Engineer: The target is a bacterial nucleotidyltransferase domain-containing protein: MLYERTPYDECRSRREIGETRAVLEREYGKWLDRVVLFGSQARGDATSDSDIDLLVVLRREVVASEEVARMSRHLADISLRHDVVASCVFVSDERFQNGASPFLMNVRREGVAA

The starting nanobody, numbered sequentially along its chain, is: QVQLQESGGGLVQAGGSLRLSCAASGSTLSIEKTDWDRQAPGKQRELVATITSDGSTNYADSVKGRFTISRDNAKNTVYLQMNSLKPEDTAVYYCNAVIEDYLGLFRVYWGQGTQVTVSS

The predicted pose of the binder on its target:
């Protein structure tokens, strides 16, 4: 058995998520609909190496690569300071509400408001 | 899993050159954007150069005309050619990149850094 990983520090995770949300609020303002935590952090099976995965829902049309690039320097700074990758996946509110992709269905099922 | 690895740092005399590499490994589908940053002791981290997937580049004023960022998509590697080095270029150099993985998700990755030391 490899070295058993220490359960993730929920306080550090909450701080990193909070910082990321604060940046999102500054960058998007009224266009920010919600932020949804998904993945291992939302399921409760995160380890110290687990990413923080955030679905960012915007009240407008979304080109995902452009929004990630816009956030990239903020996310790099936050991730380096916390030594945990914070990643953002961007979708429009229309796609979040109406999309039937397996990915979006899983996020709606297991996601946690952030 | 994607990882970034910097290499090419070292000790060099003022006026010399170094070429840094930032190689993406693992399940990298495409690299949307790569930044080279640097941090000198006691200083804030600063952006040095950027290259985007469309080939556009941008440079800090302090390095314009001396540094060139480029990429080799076949090797998933971005380079920083540093010419006419000055002692004030001494720093740890970091790459970070927006990468599309095999799941189609875009994420930001960073490397561990490589030391560049320019002696007078």
């Amino acid at each position: 058995m490899l070295y058993e990983r220490t359960p993730y520090d929920e306080c550090r995770s909450r701080r990193e998520i909070g910082e990321t949300r604060a940046v999102l609020e500054r960058e998007y303002g009224k266009w920010l609909d919600r932020v949804v935590l998904f993945g291992s952090q939302a399921r409760g099976d995160a380890t110290s190496d687990s990413d923080i995965d955030l679905l960012v829902v915007l009240r407008r049309e979304v080109v995902a690569s452009e929004e990630v690039a816009r956030m990239s320097r903020h996310l790099a700074d936050i991730s380096l300071r916390h030594d945990v990758v914070a990643s953002c996946v961007f979708v429009s509110d229309e796609r979040f509400q109406n999309g039937a992709s397996p990915f979006l269905m899983n996020v709606r099922r297991e996601g946690v408001a952030a | 899993q994607v990882q970034l690895q910097e290499s090419g740092g070292g000790l060099v005399q003022a006026g010399g050159s170094l070429r840094l590499s930032c190689a993406a490994s693992g399940s990298t589908l495409s690299i949307e954007k790569t930044d080279w940053d640097r941090q000198a002791p006691g200083k804030q981290r600063e952006l040095v150069a950027t290259i985007t997937s469309d080939g556009s580049t941008n440079y800090a004023d302090s390095v314009k005309g001396r540094f060139t960022i480029s990429r080799d998509n076949a090797k998933n590697t971005v380079y920083l050619q540093m010419n006419s080095l000055k002692p004030e270029d001494t720093a740890v150099y970091y790459c970070n990149a927006v990468i599309e993985d095999y799941l189609g998700l875009f994420r930001v990755y960073w490397g561990q850094g490589t030391q560049v030391t320019v002696s007078s």

Analyst: Nothing here is measured in a lab, so structures and outcomes alike are computed predictions.

Engineer: The first variant is F106Y, in the binder's CDR3, where the phenylalanine rests on target S65 and V68. How does it fare?

Analyst: It ranks about level with the starting design, which remains the reference. Tyrosine keeps both contacts and also reaches target A64. The ring seems to do the same job with or without a hydroxyl.

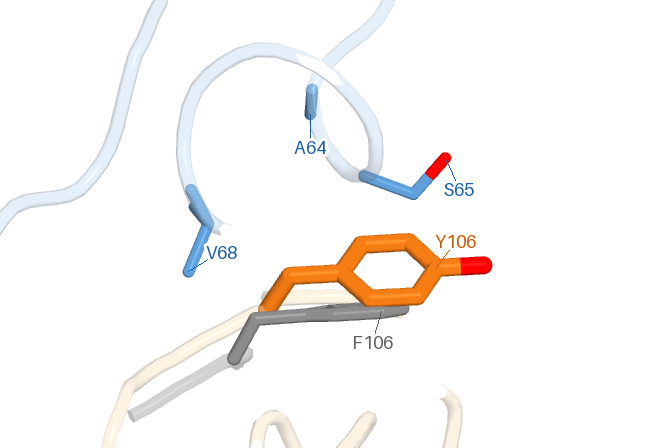
F106Y beside target A64, S65 and V68, with the old side chain gray, the new one orange and target residues blue. The close-ups each come from a single predicted structure, whose polar contacts are dashed; some don't hold up in repeat predictions, and the text doesn't count them.

Engineer: Next is E32A/L103N. Binder E32, in CDR1, lies against target S65, while L103, in CDR3, has no consistent partner.

Analyst: The pair ranks better and becomes the reference. A32 only grazes S65, and N103 has no consistent partner either. Elsewhere, binder R45 replaces W110 on target L80, L105 moves from target V89 to F103, and R107 picks up V89. Neither edit can be credited alone.

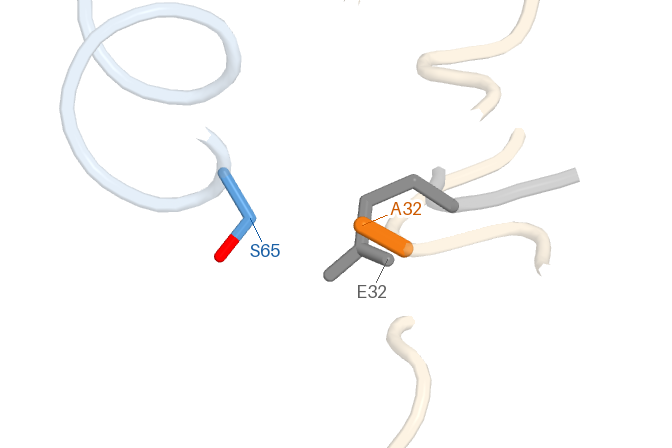
E32A shown with target S65.

Engineer: What about V98F? This CDR3 valine sits against target V68.

Analyst: That ranks far worse. The binder shifts, and the ring lands on target S72 and A76. L105 regains target V89, but F106 loses S65 and V108 loses S72. The ring is probably too bulky for the valine's space.

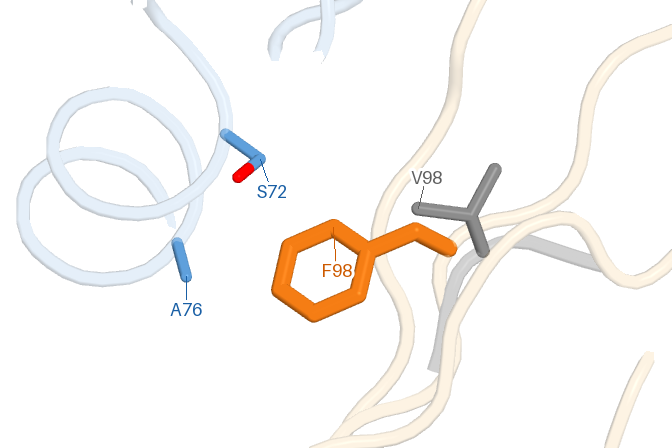
V98F with target S72 and A76, the old binder overlaid on the new pose.

Engineer: And F106Y on the current reference, where the ring touches target A64, S65 and V68?

Analyst: The ranking is essentially unchanged, so the reference stays. Tyrosine holds the same partners, though binder R107 slips off target V89. Again the hydroxyl appears to add nothing.

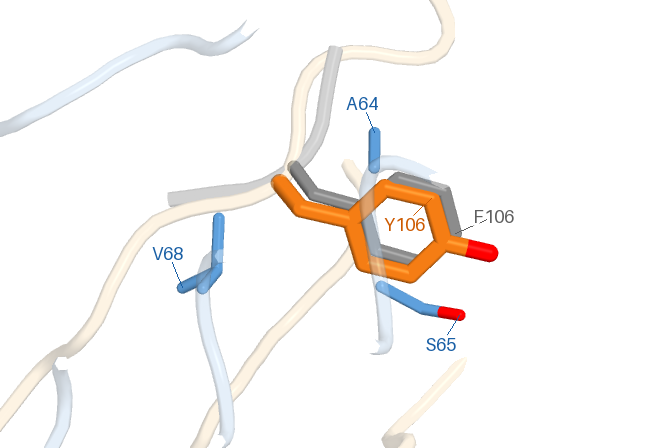
F106Y next to target A64, S65 and V68.

Engineer: How does L105S do? The binder's CDR3 leucine leans on target F103.

Analyst: It ranks lower. The pose moves, serine settles against target V89, and binder F106 comes away from S65. A small polar side chain likely covers this hydrophobic patch less well than leucine.

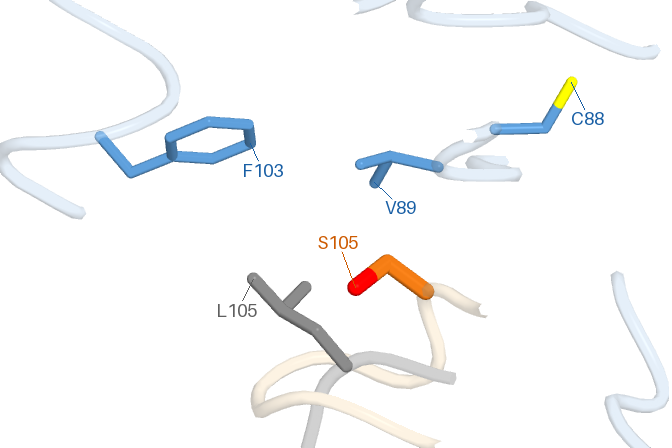
L105S among target C88, V89 and F103.

Engineer: Now D35E/F106H. Binder D35, in CDR1, forms a salt bridge with target R73, and F106 lies on A64, S65 and V68.

Analyst: Together they rank worse. Glutamate keeps the salt bridge, histidine keeps the ring's partners, and binder K33 gains target A69, so the contacts don't explain the drop. The longer acid or the more polar ring could be responsible, but this variant can't separate them.

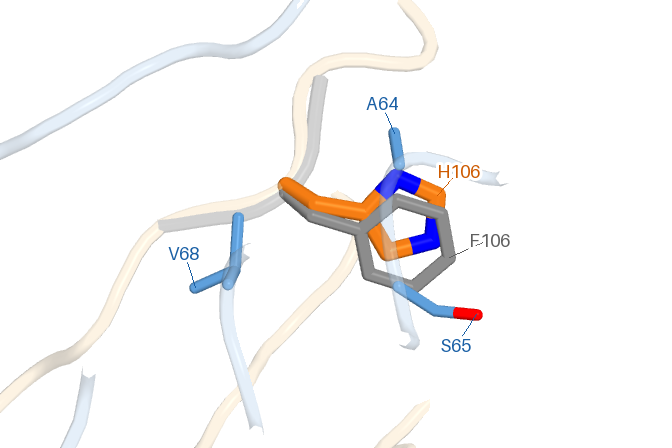
F106H against target A64, S65 and V68.

Engineer: What happens with R107V? In the reference, this CDR3 arginine touches target V89.

Analyst: The variant ranks much lower, and no reliable binding arrangement is predicted. That leaves no new contacts to interpret. Arginine's reach and charge may both matter, since in the starting design it pairs with target D53 and hydrogen-bonds to S87, and valine's side chain can do neither.

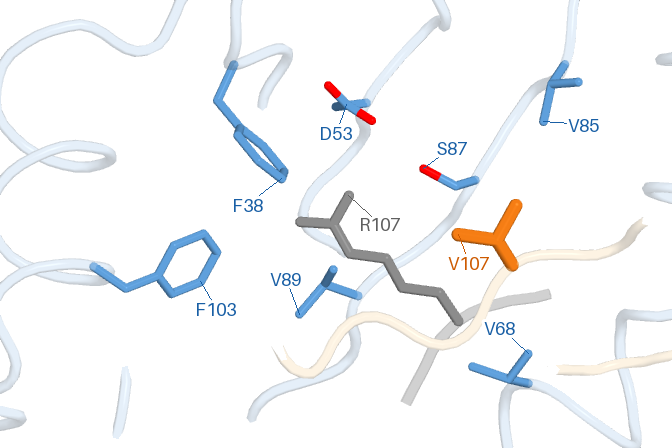
R107V with target F38, D53, V68, V85, S87, V89 and F103.

Engineer: Then D35L, at the binder aspartate that pairs with target R73?

Analyst: This one ranks worse. Leucine still touches R73, but the salt bridge is gone, as is the hydrogen bond from binder K33 to target S72. Nonpolar contact is apparently a poor substitute for an acid opposite this arginine.

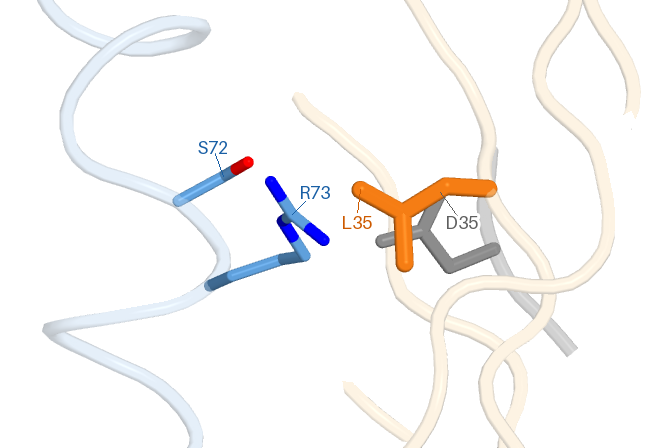
D35L beside target S72 and R73.

Engineer: What does F106I do? The binder's ring is still on target A64, S65 and V68.

Analyst: It ranks higher, and we carry it forward as the reference. The pose shifts, with isoleucine contacting V68 and C88 and making a backbone-to-backbone hydrogen bond with C88, in a target strand. Binder N103 now meets target F103, while L105 leaves that residue and gains S87 and C88. Binder V98 loses V68, and R107 loses V89. A compact, beta-branched residue suits an extended backbone, so it plausibly helps CDR3 lie along the strand.

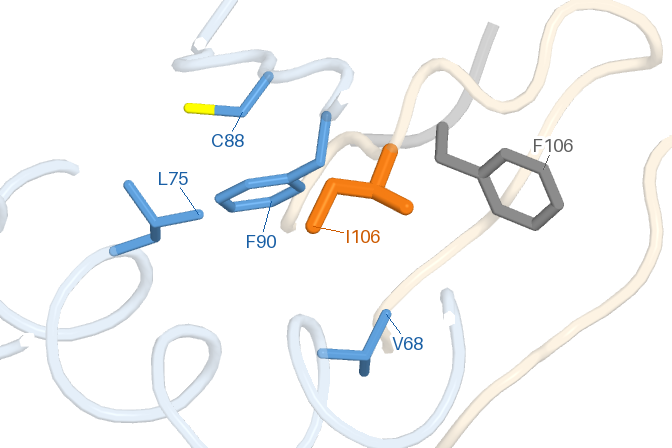
F106I with target V68, L75, C88 and F90, the old binder overlaid on the new pose.

Engineer: And R107H? The binder's arginine now makes a salt bridge with target D51 and lies over V85 and S87.

Analyst: It ranks far below the reference. Histidine touches target V89 instead, and the pose changes: binder L47 loses R73, N103 loses target F103, and L105 trades S87 for F103. Shorter and mostly uncharged, histidine probably cannot stand in for arginine at the target's aspartate, which fits the valine result.

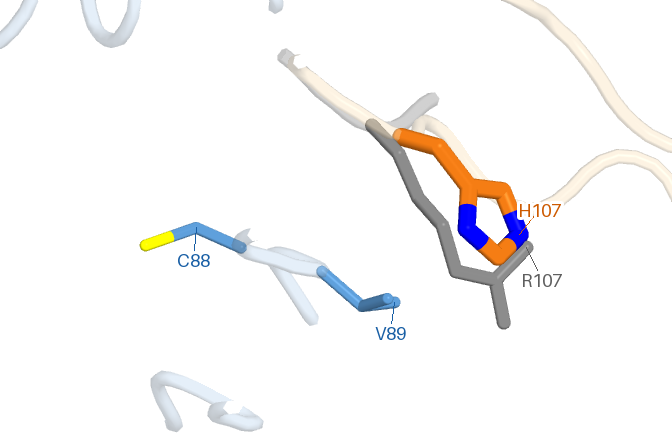
R107H near target C88 and V89, with the old binder superposed on the new pose.

Engineer: Next comes N103A/V108L, both in CDR3. Binder N103 touches target F103, and V108 sits on L75 and A76.

Analyst: The combination ranks lower. Alanine finds no lasting partner, and leucine contacts target S72 and L75. As the binder moves, L105 leaves S87, C88 and V89 for target F103. The loop seems to be drawn off the strand, though either edit could be the cause.

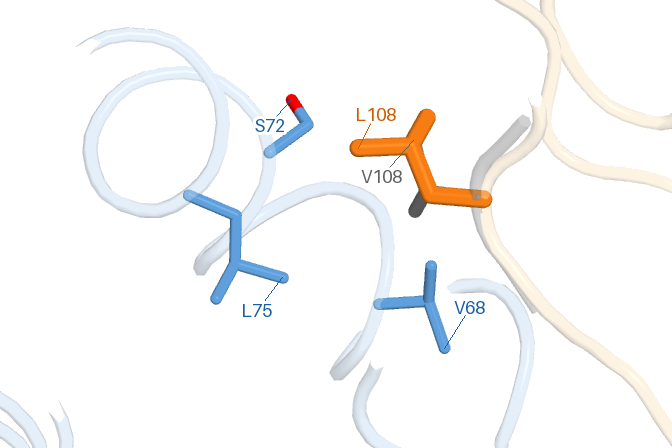
V108L with target V68, S72 and L75, the old binder superposed on the new pose.

Engineer: How about L105I? That binder leucine runs along target S87, C88 and V89.

Analyst: It ranks better and takes over as the reference. Isoleucine keeps V89 and reaches target F38 and F103. Leucine and isoleucine are equally large, so shape is the likely reason: branching nearer the backbone may fit this hydrophobic cluster more closely.

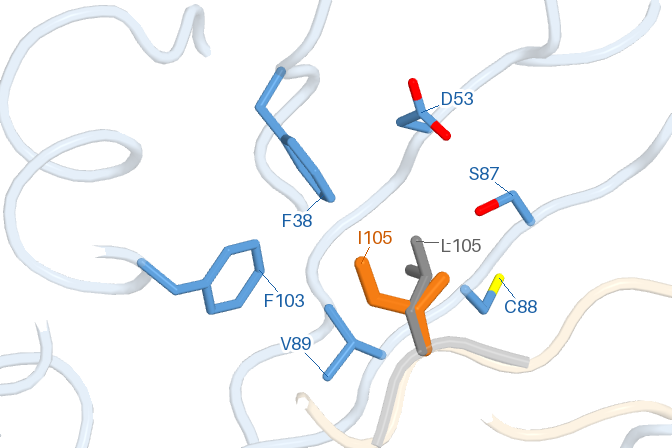
L105I amid target F38, D53, S87, C88, V89 and F103.

Engineer: What about I106Y? The binder's isoleucine touches target V68 and C88, with its backbone bonded to C88.

Analyst: Here the variant ranks far worse. Tyrosine sits on target A64, S65 and V68 in a shifted pose, without the C88 bond. Binder R107 loses D51 and V85, and N103 loses target F103. Every ring tried here occupies that same patch, so tyrosine likely made no difference earlier because phenylalanine also lacked the strand contact.

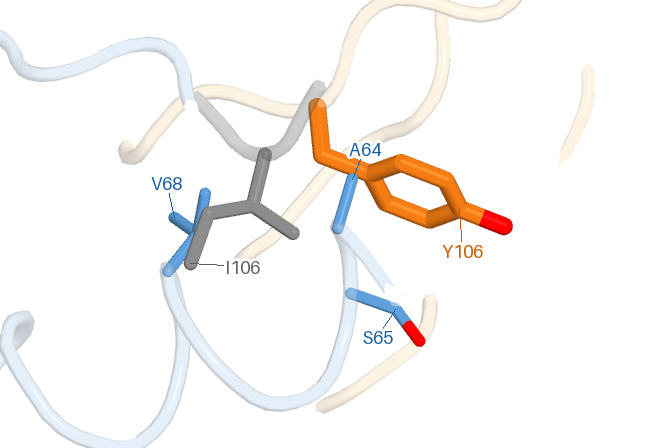
I106Y against target A64, S65 and V68, with the old binder laid over the new pose.

Engineer: And V98F on this reference, where the binder's valine only brushes target V68 and S72?

Analyst: It ranks much worse, with no dependable pose predicted. Both trials of this edit suggest that light contact here does not mean there is room for a ring.

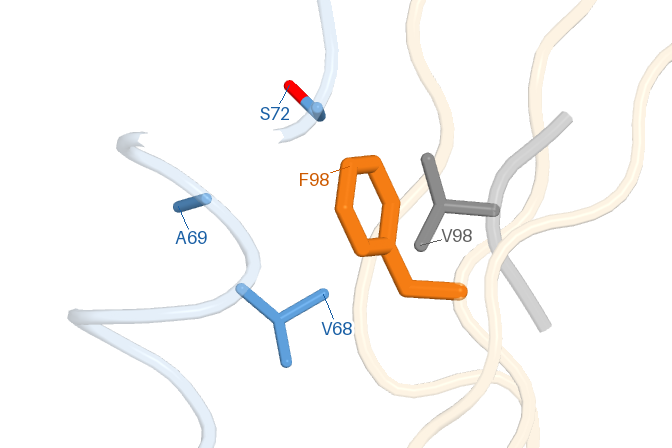
V98F near target V68, A69 and S72.

Engineer: What of V108L alone? The binder's valine rests on target A76, and its backbone hydrogen-bonds to that of A86.

Analyst: The result ranks far lower. Leucine moves onto target S72 and L75, and the pose shifts. Binder I106 loses C88, including the backbone bond, and takes up A64 and S65, while N103 loses target F103. The longer side chain probably levers CDR3 off the strand. It may also have hurt in N103A/V108L, though that had a different reference.

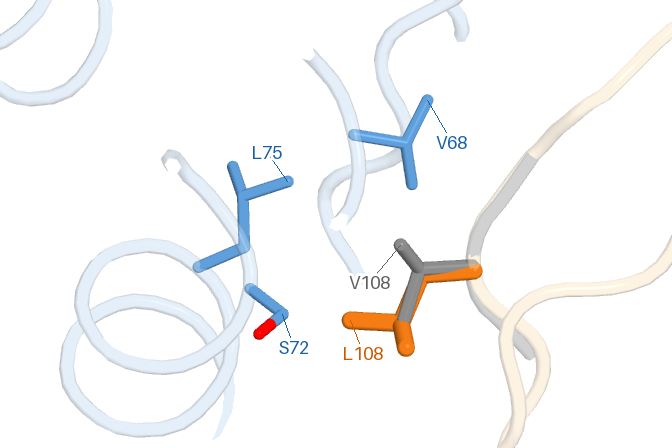
V108L beside target V68, S72 and L75, with the old binder laid over the new pose.

Engineer: How does N96H fare? This asparagine, at the base of the binder's CDR3, makes only faint contact with target R73 and A76.

Analyst: It ranks far worse. Histidine presses on A76 and binder W110 gains target S79, but V108 loses its backbone bond to A86 and R107 loses V85. The larger side chain may wedge against the target helix and disturb the strand pairing nearby.

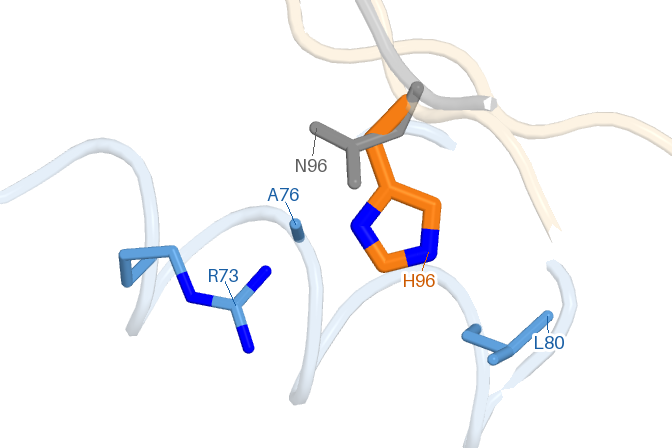
N96H with target R73, A76 and L80.

Engineer: And N103T, where the binder's asparagine touches target F103?

Analyst: That ranks much lower, so the reference stands. Threonine has no stable partner. Binder R107 gains a salt bridge with target D53 but loses V85, I106 no longer nestles against C88, and V108 loses its bond to A86. Asparagine may allow a loop shape that threonine disfavors, though the contacts don't establish that.

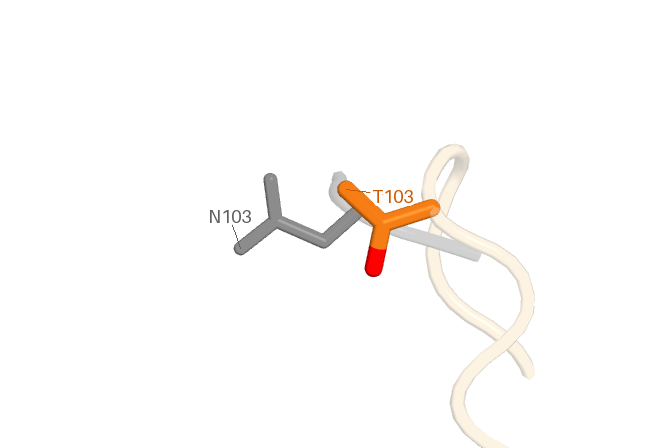
N103T with the old binder overlaid on the new pose and no target residue close enough to draw.

Engineer: Which design is best overall?

Analyst: The one carrying E32A/L103N/L105I/F106I, which ranks far better than the start and has a confidently predicted interface: QVQLQESGGGLVQAGGSLRLSCAASGSTLSIAKTDWDRQAPGKQRELVATITSDGSTNYADSVKGRFTISRDNAKNTVYLQMNSLKPEDTAVYYCNAVIEDYNGIIRVYWGQGTQVTVSS

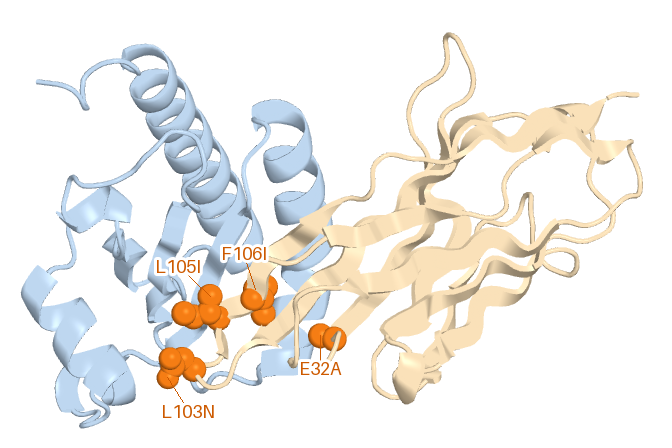
The whole final complex, with the target pale blue, the binder pale orange and side chains that differ from the start as orange spheres.

Engineer: So what does this target want from a binder?

Analyst: The predictions favor a CDR3 that lies along the target's strand, with backbone bonds from binder 106 to C88 and from 108 to A86. Beta-branched hydrophobic residues suit this stretch: isoleucine at 105 for target F38, V89 and F103, isoleucine at 106 for V68 and C88, and valine at 108 for A76. They also favor arginine at 107, reaching target D51, and asparagine at 103, against target F103.

On the helical side, binder D35 and D37 pair with target R73, and K33 hydrogen-bonds to S72. Framework residues add contact, L47 on target R73, R45 on L80, and W110 on A76 and L80, though of all these only position 35 was varied.

The predictions argue against extra bulk at binder 96, 98 and 108, rings at 106, serine at 105, threonine at 103, and losing the charge at 35 or 107. A new side-chain contact tends not to pay when it costs the pairing with the target's strand.